# An antibody Fv against a helix-turn-helix protein

The surface that the binder covered was rich in positive charge, with lysines and arginines projecting from helices and a hydrophobic isoleucine in an adjoining loop. It belonged to an HTH cro/C1-type domain-containing protein from Sphingobacteriaceae, possibly represented here by just one domain. All structures and outcomes described here were predicted by computer, and none was measured.

Target: MSKDRKHKRNEHGINVLSKNIRKHRKLKGWTIQQLADKLDLDYSQISRMERGIVNSNVSIIFNIANILEIKAKELLDEDDV

Starting Fv: VH: EVQLVESGGGLIQPGGSLRLSCVVSGFTLSSYPMSWIRQAPGKGLEWVSVIFTDGSTAYADSVKGRFTISRDSSQNTLYLQMNSLRAEDTAVYYCARLFPPDPAWGQGTLVTVSS VL: DIQMTQSPSPLSASVGDRVTITCQASQDIDEFLNWYQQKPGKAPKLLIHDATNLQAGVPSRFSGSGSGTDFTFTISSLQPEDIATYYCQQEFGARLTFGGGTKVEIK

Residues marked VH or VL belong to the antibody and all others to the target, with each chain numbered sequentially. Every trial combined several mutations and was compared with the parent, the best design up to that point.

At the outset, VL acids formed salt bridges with Arg22 and Arg51, and VL Phe32 lay against both arginines and Glu50. VH made backbone hydrogen bonds to Arg48 and packed against Arg9 and Ile53.

## The VH loops around Arg9 and Ile53

Trial 1 combined VH D54H, Y59E and P101L. VH Asp54 had grazed His7 and Asn55, VH Pro101 had grazed Ser44 and Arg48, and VH Tyr59 had no steady contact. The predicted effect was negative. No reliable binding pose emerged, and such marginal original contacts offered little explanation.

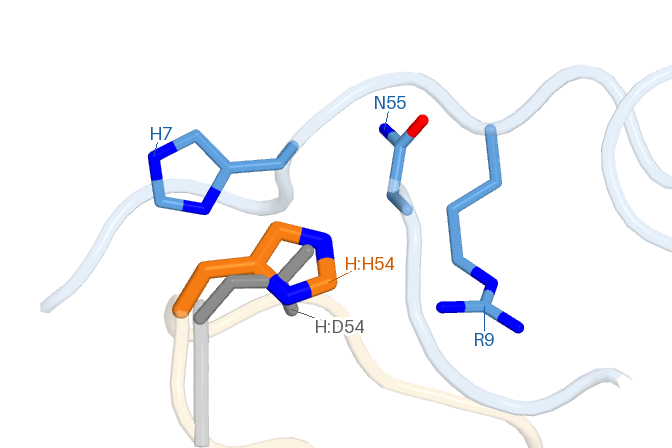
VH D54H, laid onto the parent's pose near His7, Arg9 and Asn55, with the old side chain gray, the new one orange and target residues blue. Dashes in these pictures mark polar contacts in a single prediction; the description keeps to bonds found in a majority of the models.

Trial 2 made VH F52L, D54G, F99Y and P101N. Besides the two lightly touching positions, it altered VH Phe52, packed on Arg9 and Ile53, and VH Phe99, packed on Ile53. The set was computed to be unfavorable. The variant could not be placed with confidence, leaving the responsible mutation unknown.

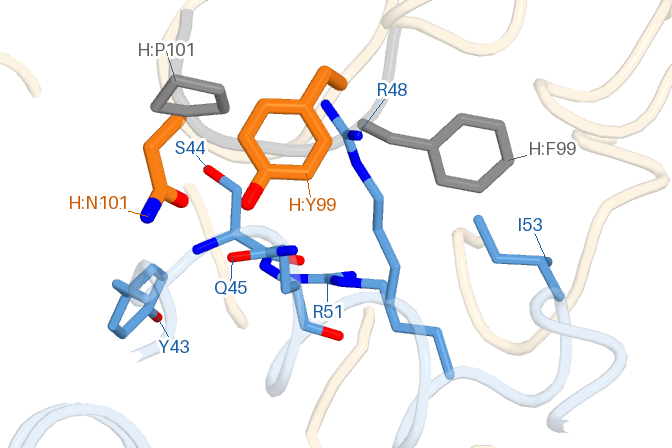
VH F99Y and P101N, laid onto the parent's pose near Ser44, Arg48 and Ile53.

## The VL loops around Arg22 and Arg51

Trial 3 joined VH F99L, at the Ile53 contact, to VL E31W, F32Y and G93E. VL Glu31 had paired with Arg22, VL Phe32 had spanned Arg22, Glu50 and Arg51, and VL Gly93 had shared a backbone hydrogen bond with Arg51. These mutations were expected to reduce affinity. The pose was uncertain, but trading a salt-bridging acid for tryptophan was one plausible cost.

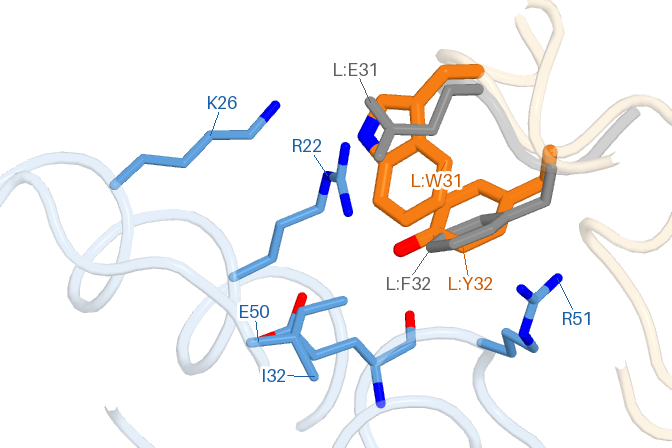
VL F32Y and E31W, laid onto the parent's pose near Arg22, Glu50 and Arg51.

In trial 4, VH G55S and Y59N, both at positions without steady contacts, accompanied VL E91K and F92Y. VL Glu91 had formed a salt bridge with Arg51, and VL Phe92 had rested on Lys19 and Arg51. The combination was predicted to be damaging. No dependable pose was found, perhaps because lysine put a positive charge where Arg51 had met a negative one.

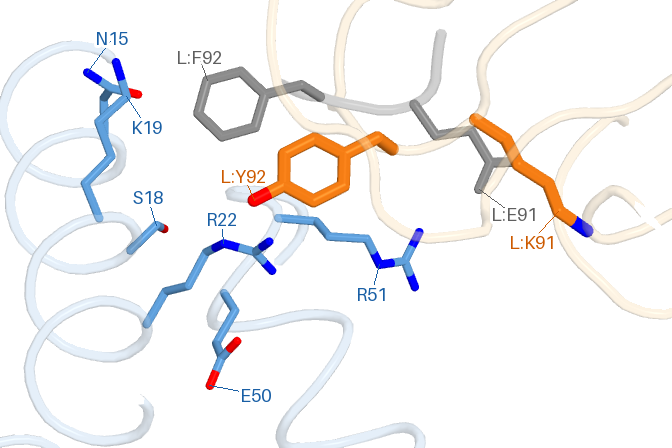
VL F92Y and E91K near Lys19, Arg22 and Arg51.

Trial 5 introduced VH Y32L with VL D30E, F32Y and A94T. VL Asp30 had packed and paired with Arg22, which VL Phe32 also touched. VH Tyr32 had only brushed Arg48, and VL Ala94 the region around Arg9 and Ile53. The result was computed to be unfavorable, with no trustworthy pose. Since charge was preserved, the longer acid or the added ring hydroxyl may have fitted poorly.

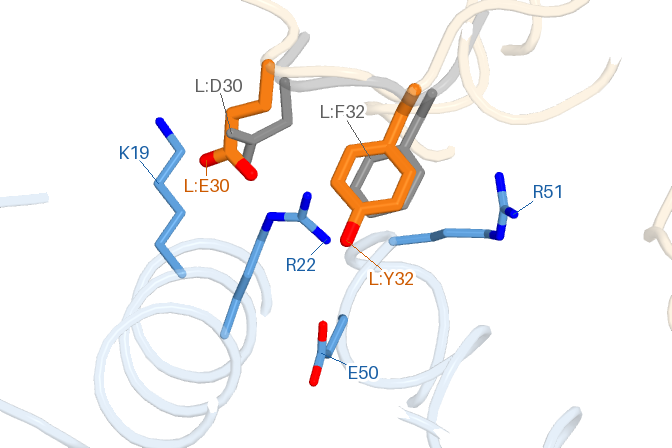
VL F32Y and D30E, laid onto the parent's pose near Arg22, Glu50 and Arg51.

## The edge at Asn15 and the contacts near Arg48

Trial 6 tested VH M34I and F99Y with VL G93R. VH Met34 had no steady contact, VH Phe99 lay on Ile53, and VL Gly93 held Arg51 through its backbone. The mutations were predicted to be tolerated, with about no net change, so the parent was retained. VL Arg93 kept the backbone bond while packing and hydrogen bonding with Asn15, and VH Tyr99 touched both Ile53 and Arg51. These gains may have been offset by VL Phe92 leaving Lys19 and Arg51.

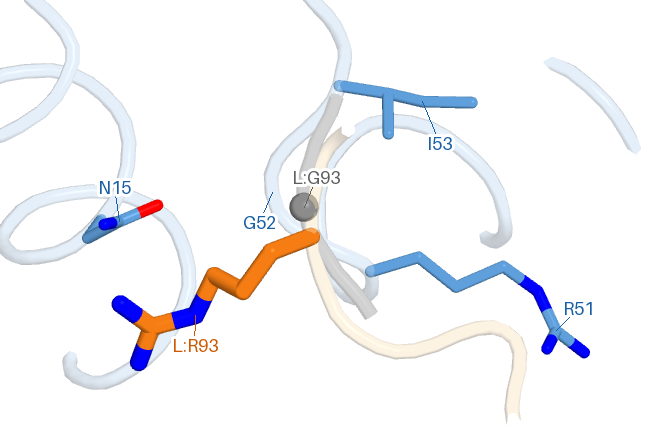
VL G93R near Asn15, Arg51 and Gly52.

Trial 7 paired VL G93R with VH Y32K, F52L and P101Q. The old residues had supplied the backbone bond to Arg51, packing on Arg9 and Ile53, and light contacts around Ser44 and Arg48. This set was expected to enhance affinity, and all four mutations passed into the new parent.

VL Arg93 again bonded to Asn15 and also packed on Arg51 and Gly52. VH Leu52 kept Ile53, VH Gln101 reached Tyr43, and VH Asp54 gained a salt bridge with Arg9, although VL Glu31 lost its bridge with Arg22. The new contacts apparently outweighed that loss and the like charges of VH Lys32 near Arg48 and VL Arg93 near Arg22. Trial 6 had shown that VL G93R did not guarantee a gain.

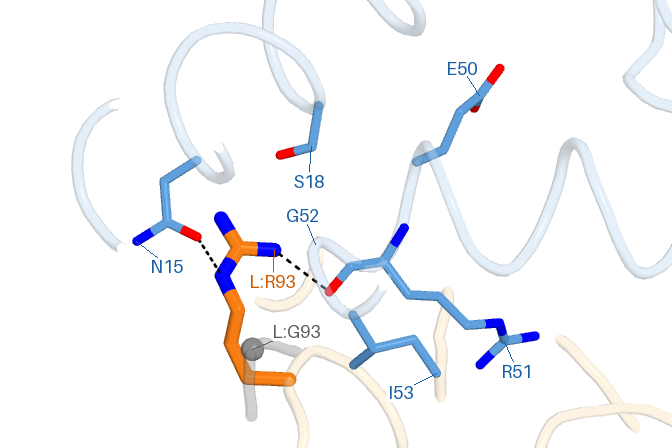
VL G93R near Asn15, Ser18, Arg51 and Gly52.

Trial 8 made VH S56R and F99V with VL E31W and F32L. In this parent, VH Ser56 skimmed Arg9, VH Phe99 engaged Arg48 and Ile53, VL Glu31 paired with Arg25 and Lys26, and VL Phe32 covered Arg22 and Arg51. The predicted effect was strongly negative. No credible pose remained, possibly because two aromatic contacts shrank while the binder became more positive.

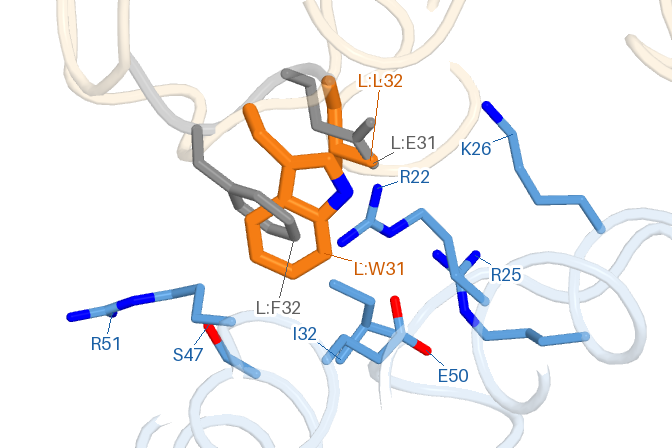
VL E31W and F32L near Arg22, Arg25, Lys26 and Arg51.

Trial 9 comprised VH D54G, A58F, F99Y and P100D. VH Asp54 had paired with Arg9, while VH Ala58 had no steady partner. VH Phe99 had contacted Arg48 and Ile53, and VH Pro100 had packed on Tyr43, Ser44, Ser47 and Arg51. The group was predicted to be advantageous, and this variant became the parent.

VH Asp100 formed a salt bridge with Arg48, VH Phe58 packed on Arg9 and Glu11, and VH Tyr99 preserved the earlier contacts. VH Gly54 made a backbone hydrogen bond to His7. An acid for one arginine and a ring for another probably repaid the lost Arg9 salt bridge and several lost VL polar contacts. VH F52L, D54G and F99Y had all appeared in trial 2, so that result had not ruled them out individually.

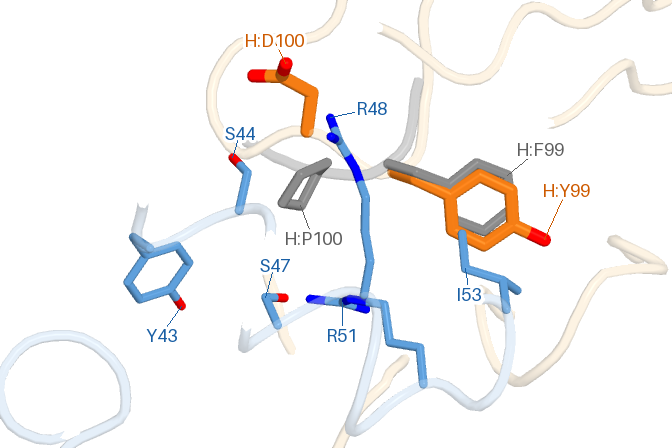
VH F99Y and P100D near Ser44, Arg48, Arg51 and Ile53.

## The acids and rings facing the arginines

Trial 10 changed VL alone, through D30Y, F32A, H49M and D50K. VL Asp30 and Phe32 had met Arg22, while Arg51 had received packing from VL Phe32, a hydrogen bond from framework VL His49 and a salt bridge from VL Asp50. A large reduction in affinity was expected. The pose was unresolved, but both arginines had probably been deprived of partners, with Arg51 also facing a lysine.

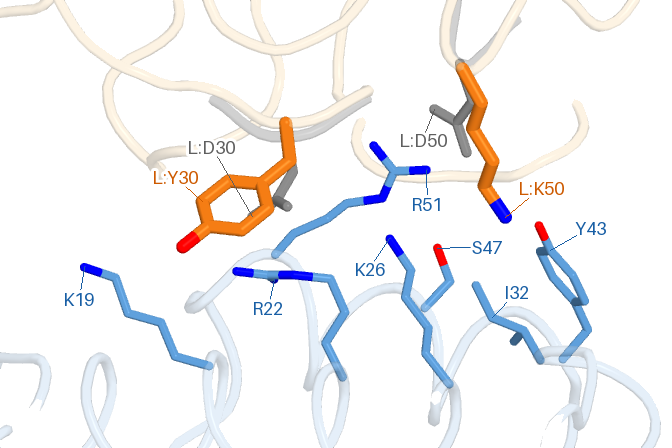
VL D30Y and D50K, laid onto the parent's pose near Arg22, Lys26 and Arg51.

In trial 11, VH P33R came with VL F32V and D50W. VH Pro33 had packed on Arg48, and both VL residues had engaged Arg51. The trio was computed to be highly unfavorable and gave no reliable pose. Repulsion at Arg48 and the removal of an acid and a ring from Arg51 were all possible causes.

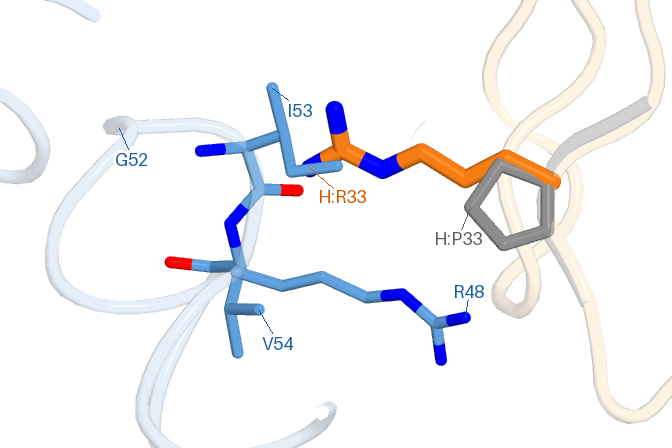
VH P33R, laid onto the parent's pose near Arg48 and Ile53.

Trial 12 combined VH L52W, F58D and Q101F with VL E91Y. The old residues had contacted, respectively, Ile53, Arg9 with Glu11, Tyr43 and Arg51. The changes were predicted to be severely damaging. With no confident placement, crowding at Ile53 and loss of an Arg51 salt bridge remained conjectures.

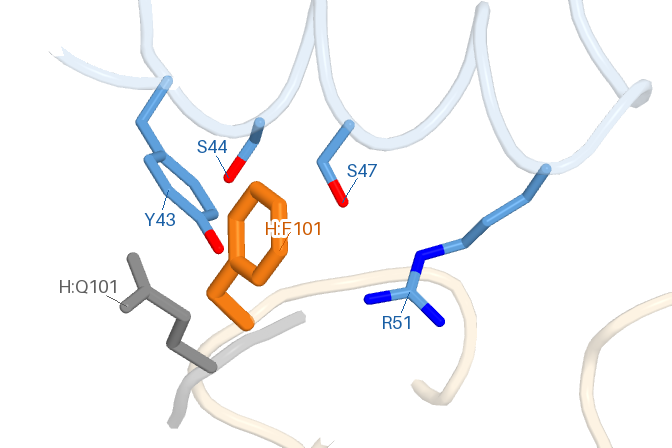
VH Q101F, laid onto the parent's pose near Tyr43, Ser44 and Arg51.

Trial 13 brought together VH D100Q and Q101Y with VL F32Y and F92L. VH Asp100 had paired with Arg48, and VH Gln101 had lain on Tyr43. VL Phe32 packed on Arg22, Glu50 and Arg51, whereas VL Phe92 only grazed the latter two. The predicted effect was markedly negative, and the pose was indeterminate. Neutral glutamine could not sustain a salt bridge, which may have contributed.

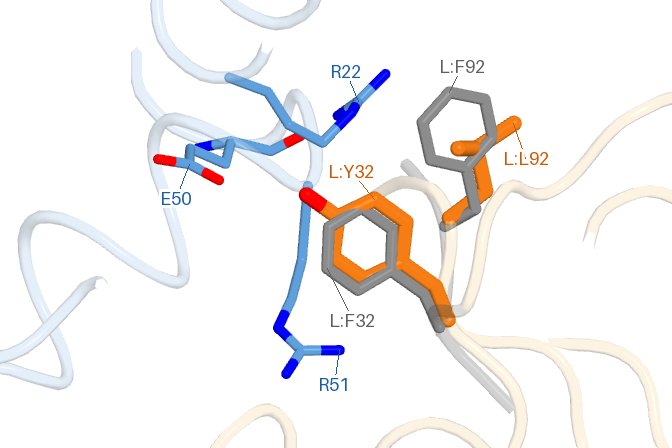
VL F32Y and F92L, laid onto the parent's pose near Arg22, Glu50 and Arg51.

Trial 14 made VH L52E with VL D30V and F92L, altering the packing on Ile53, a salt bridge with Arg22 and the light contact with Glu50 and Arg51. Affinity was expected to fall sharply. No convincing pose was obtained. The chemistry looked doubly mismatched, with an acid offered to isoleucine and a hydrophobic valine to arginine.

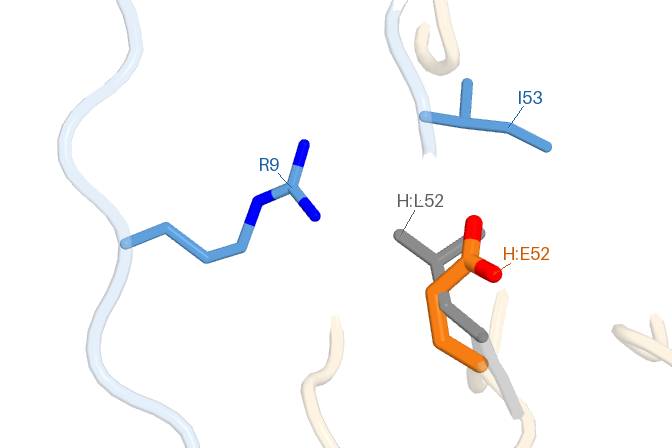
VH L52E, laid onto the parent's pose near Arg9 and Ile53.

## The rim around Arg51

Trial 15 introduced VH D102P with VL T52S and F92Y. Neither VH Asp102 nor VL Thr52 had a steady contact, and VL Phe92 only skirted Glu50 and Arg51. The combination was computed to be favorable, and all three mutations were carried forward.

VL Tyr92 packed on Arg51, and VH Asp100 added a hydrogen bond to Ser44, while contacts with His7 and Tyr43 disappeared. Better coverage of Arg51 may have helped, although the other two mutations, still without contacts, could have shaped their loops. VL F92Y had also featured in trial 4, there alongside a charge reversal.

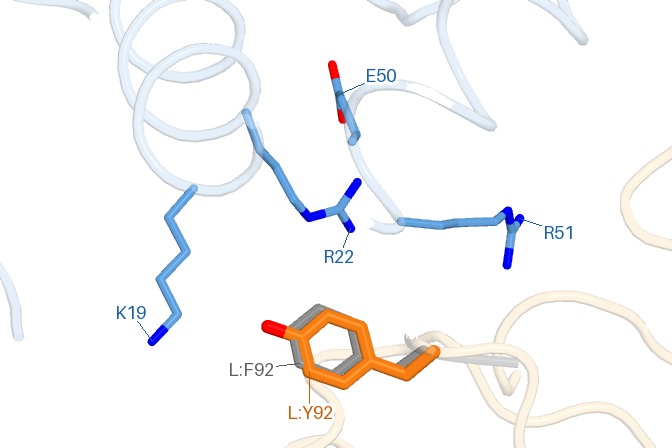
VL F92Y near Lys19, Glu50 and Arg51.

Trial 16 tested VH F58E and D100S with VL D30W and F32H. VH Phe58 had covered Arg9, VH Asp100 had bonded to Ser44 and Arg48, VL Asp30 had paired with Arg22, and VL Phe32 had spanned Arg22, Glu50 and Arg51. The set was predicted to be very damaging.

VH Glu58 found no steady partner, and VH Ser100 made only a hydrogen bond to Arg48. VL Trp30 packed on Lys19, Arg22 and Glu50, while VL His32 retained just Arg51. That arginine also lost its VL Asp50 salt bridge, VL Tyr92 packing and VL Arg93 backbone bond. The added packing apparently could not replace the charge pairs.

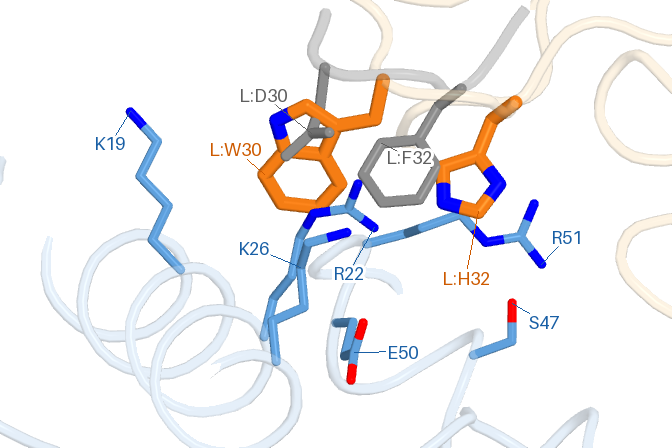
VL D30W and F32H near Lys19, Arg22, Glu50 and Arg51.

## What the target wanted from a binder

The best design came from trial 15 and accumulated the mutations of trials 7, 9 and 15. It was predicted to be far better than the starting Fv, with a confidently modelled interface.

Final Fv: VH: EVQLVESGGGLIQPGGSLRLSCVVSGFTLSSKPMSWIRQAPGKGLEWVSVILTGGSTFYADSVKGRFTISRDSSQNTLYLQMNSLRAEDTAVYYCARLYDQPPAWGQGTLVTVSS VL: DIQMTQSPSPLSASVGDRVTITCQASQDIDEFLNWYQQKPGKAPKLLIHDASNLQAGVPSRFSGSGSGTDFTFTISSLQPEDIATYYCQQEYRARLTFGGGTKVEIK

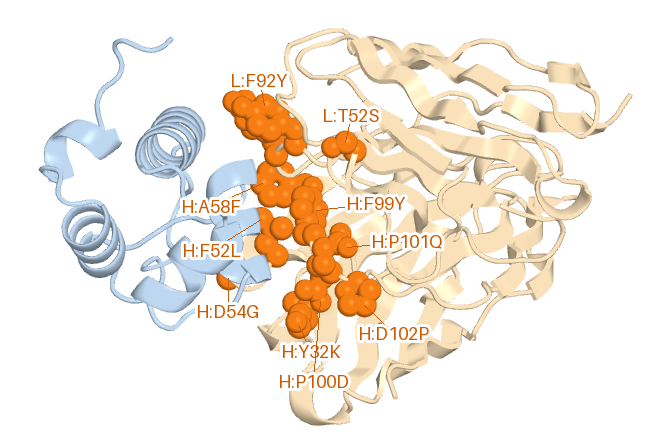
The final complex, with the target pale blue, the binder pale orange and side chains that differ from the start as orange spheres.

The predictions favored surrounding the target's arginines with acids and aromatic rings, which offer charge pairing and a flat packing surface. Arg51 took VL Asp50, Glu91, Phe32 and Tyr92. Arg22 took VL Asp30, Glu31 and Phe32, while Arg48 took VH Asp100, VH Pro33 and the backbone of VH Tyr99. The preferred designs also placed VH Phe58 on Arg9, VH Leu52 and Tyr99 on hydrophobic Ile53, and the long, hydrogen-bonding VL Arg93 at Asn15.

The predictions disfavored sets that neutralized or reversed the acids facing Arg22, Arg48 and Arg51, put charge against Ile53, or replaced VL Phe32, even with tyrosine. Extra acid was not automatically useful, since neither set exchanging VH Phe58 for one fared well. Because no mutation was tested alone, these preferences remained inferences from combinations.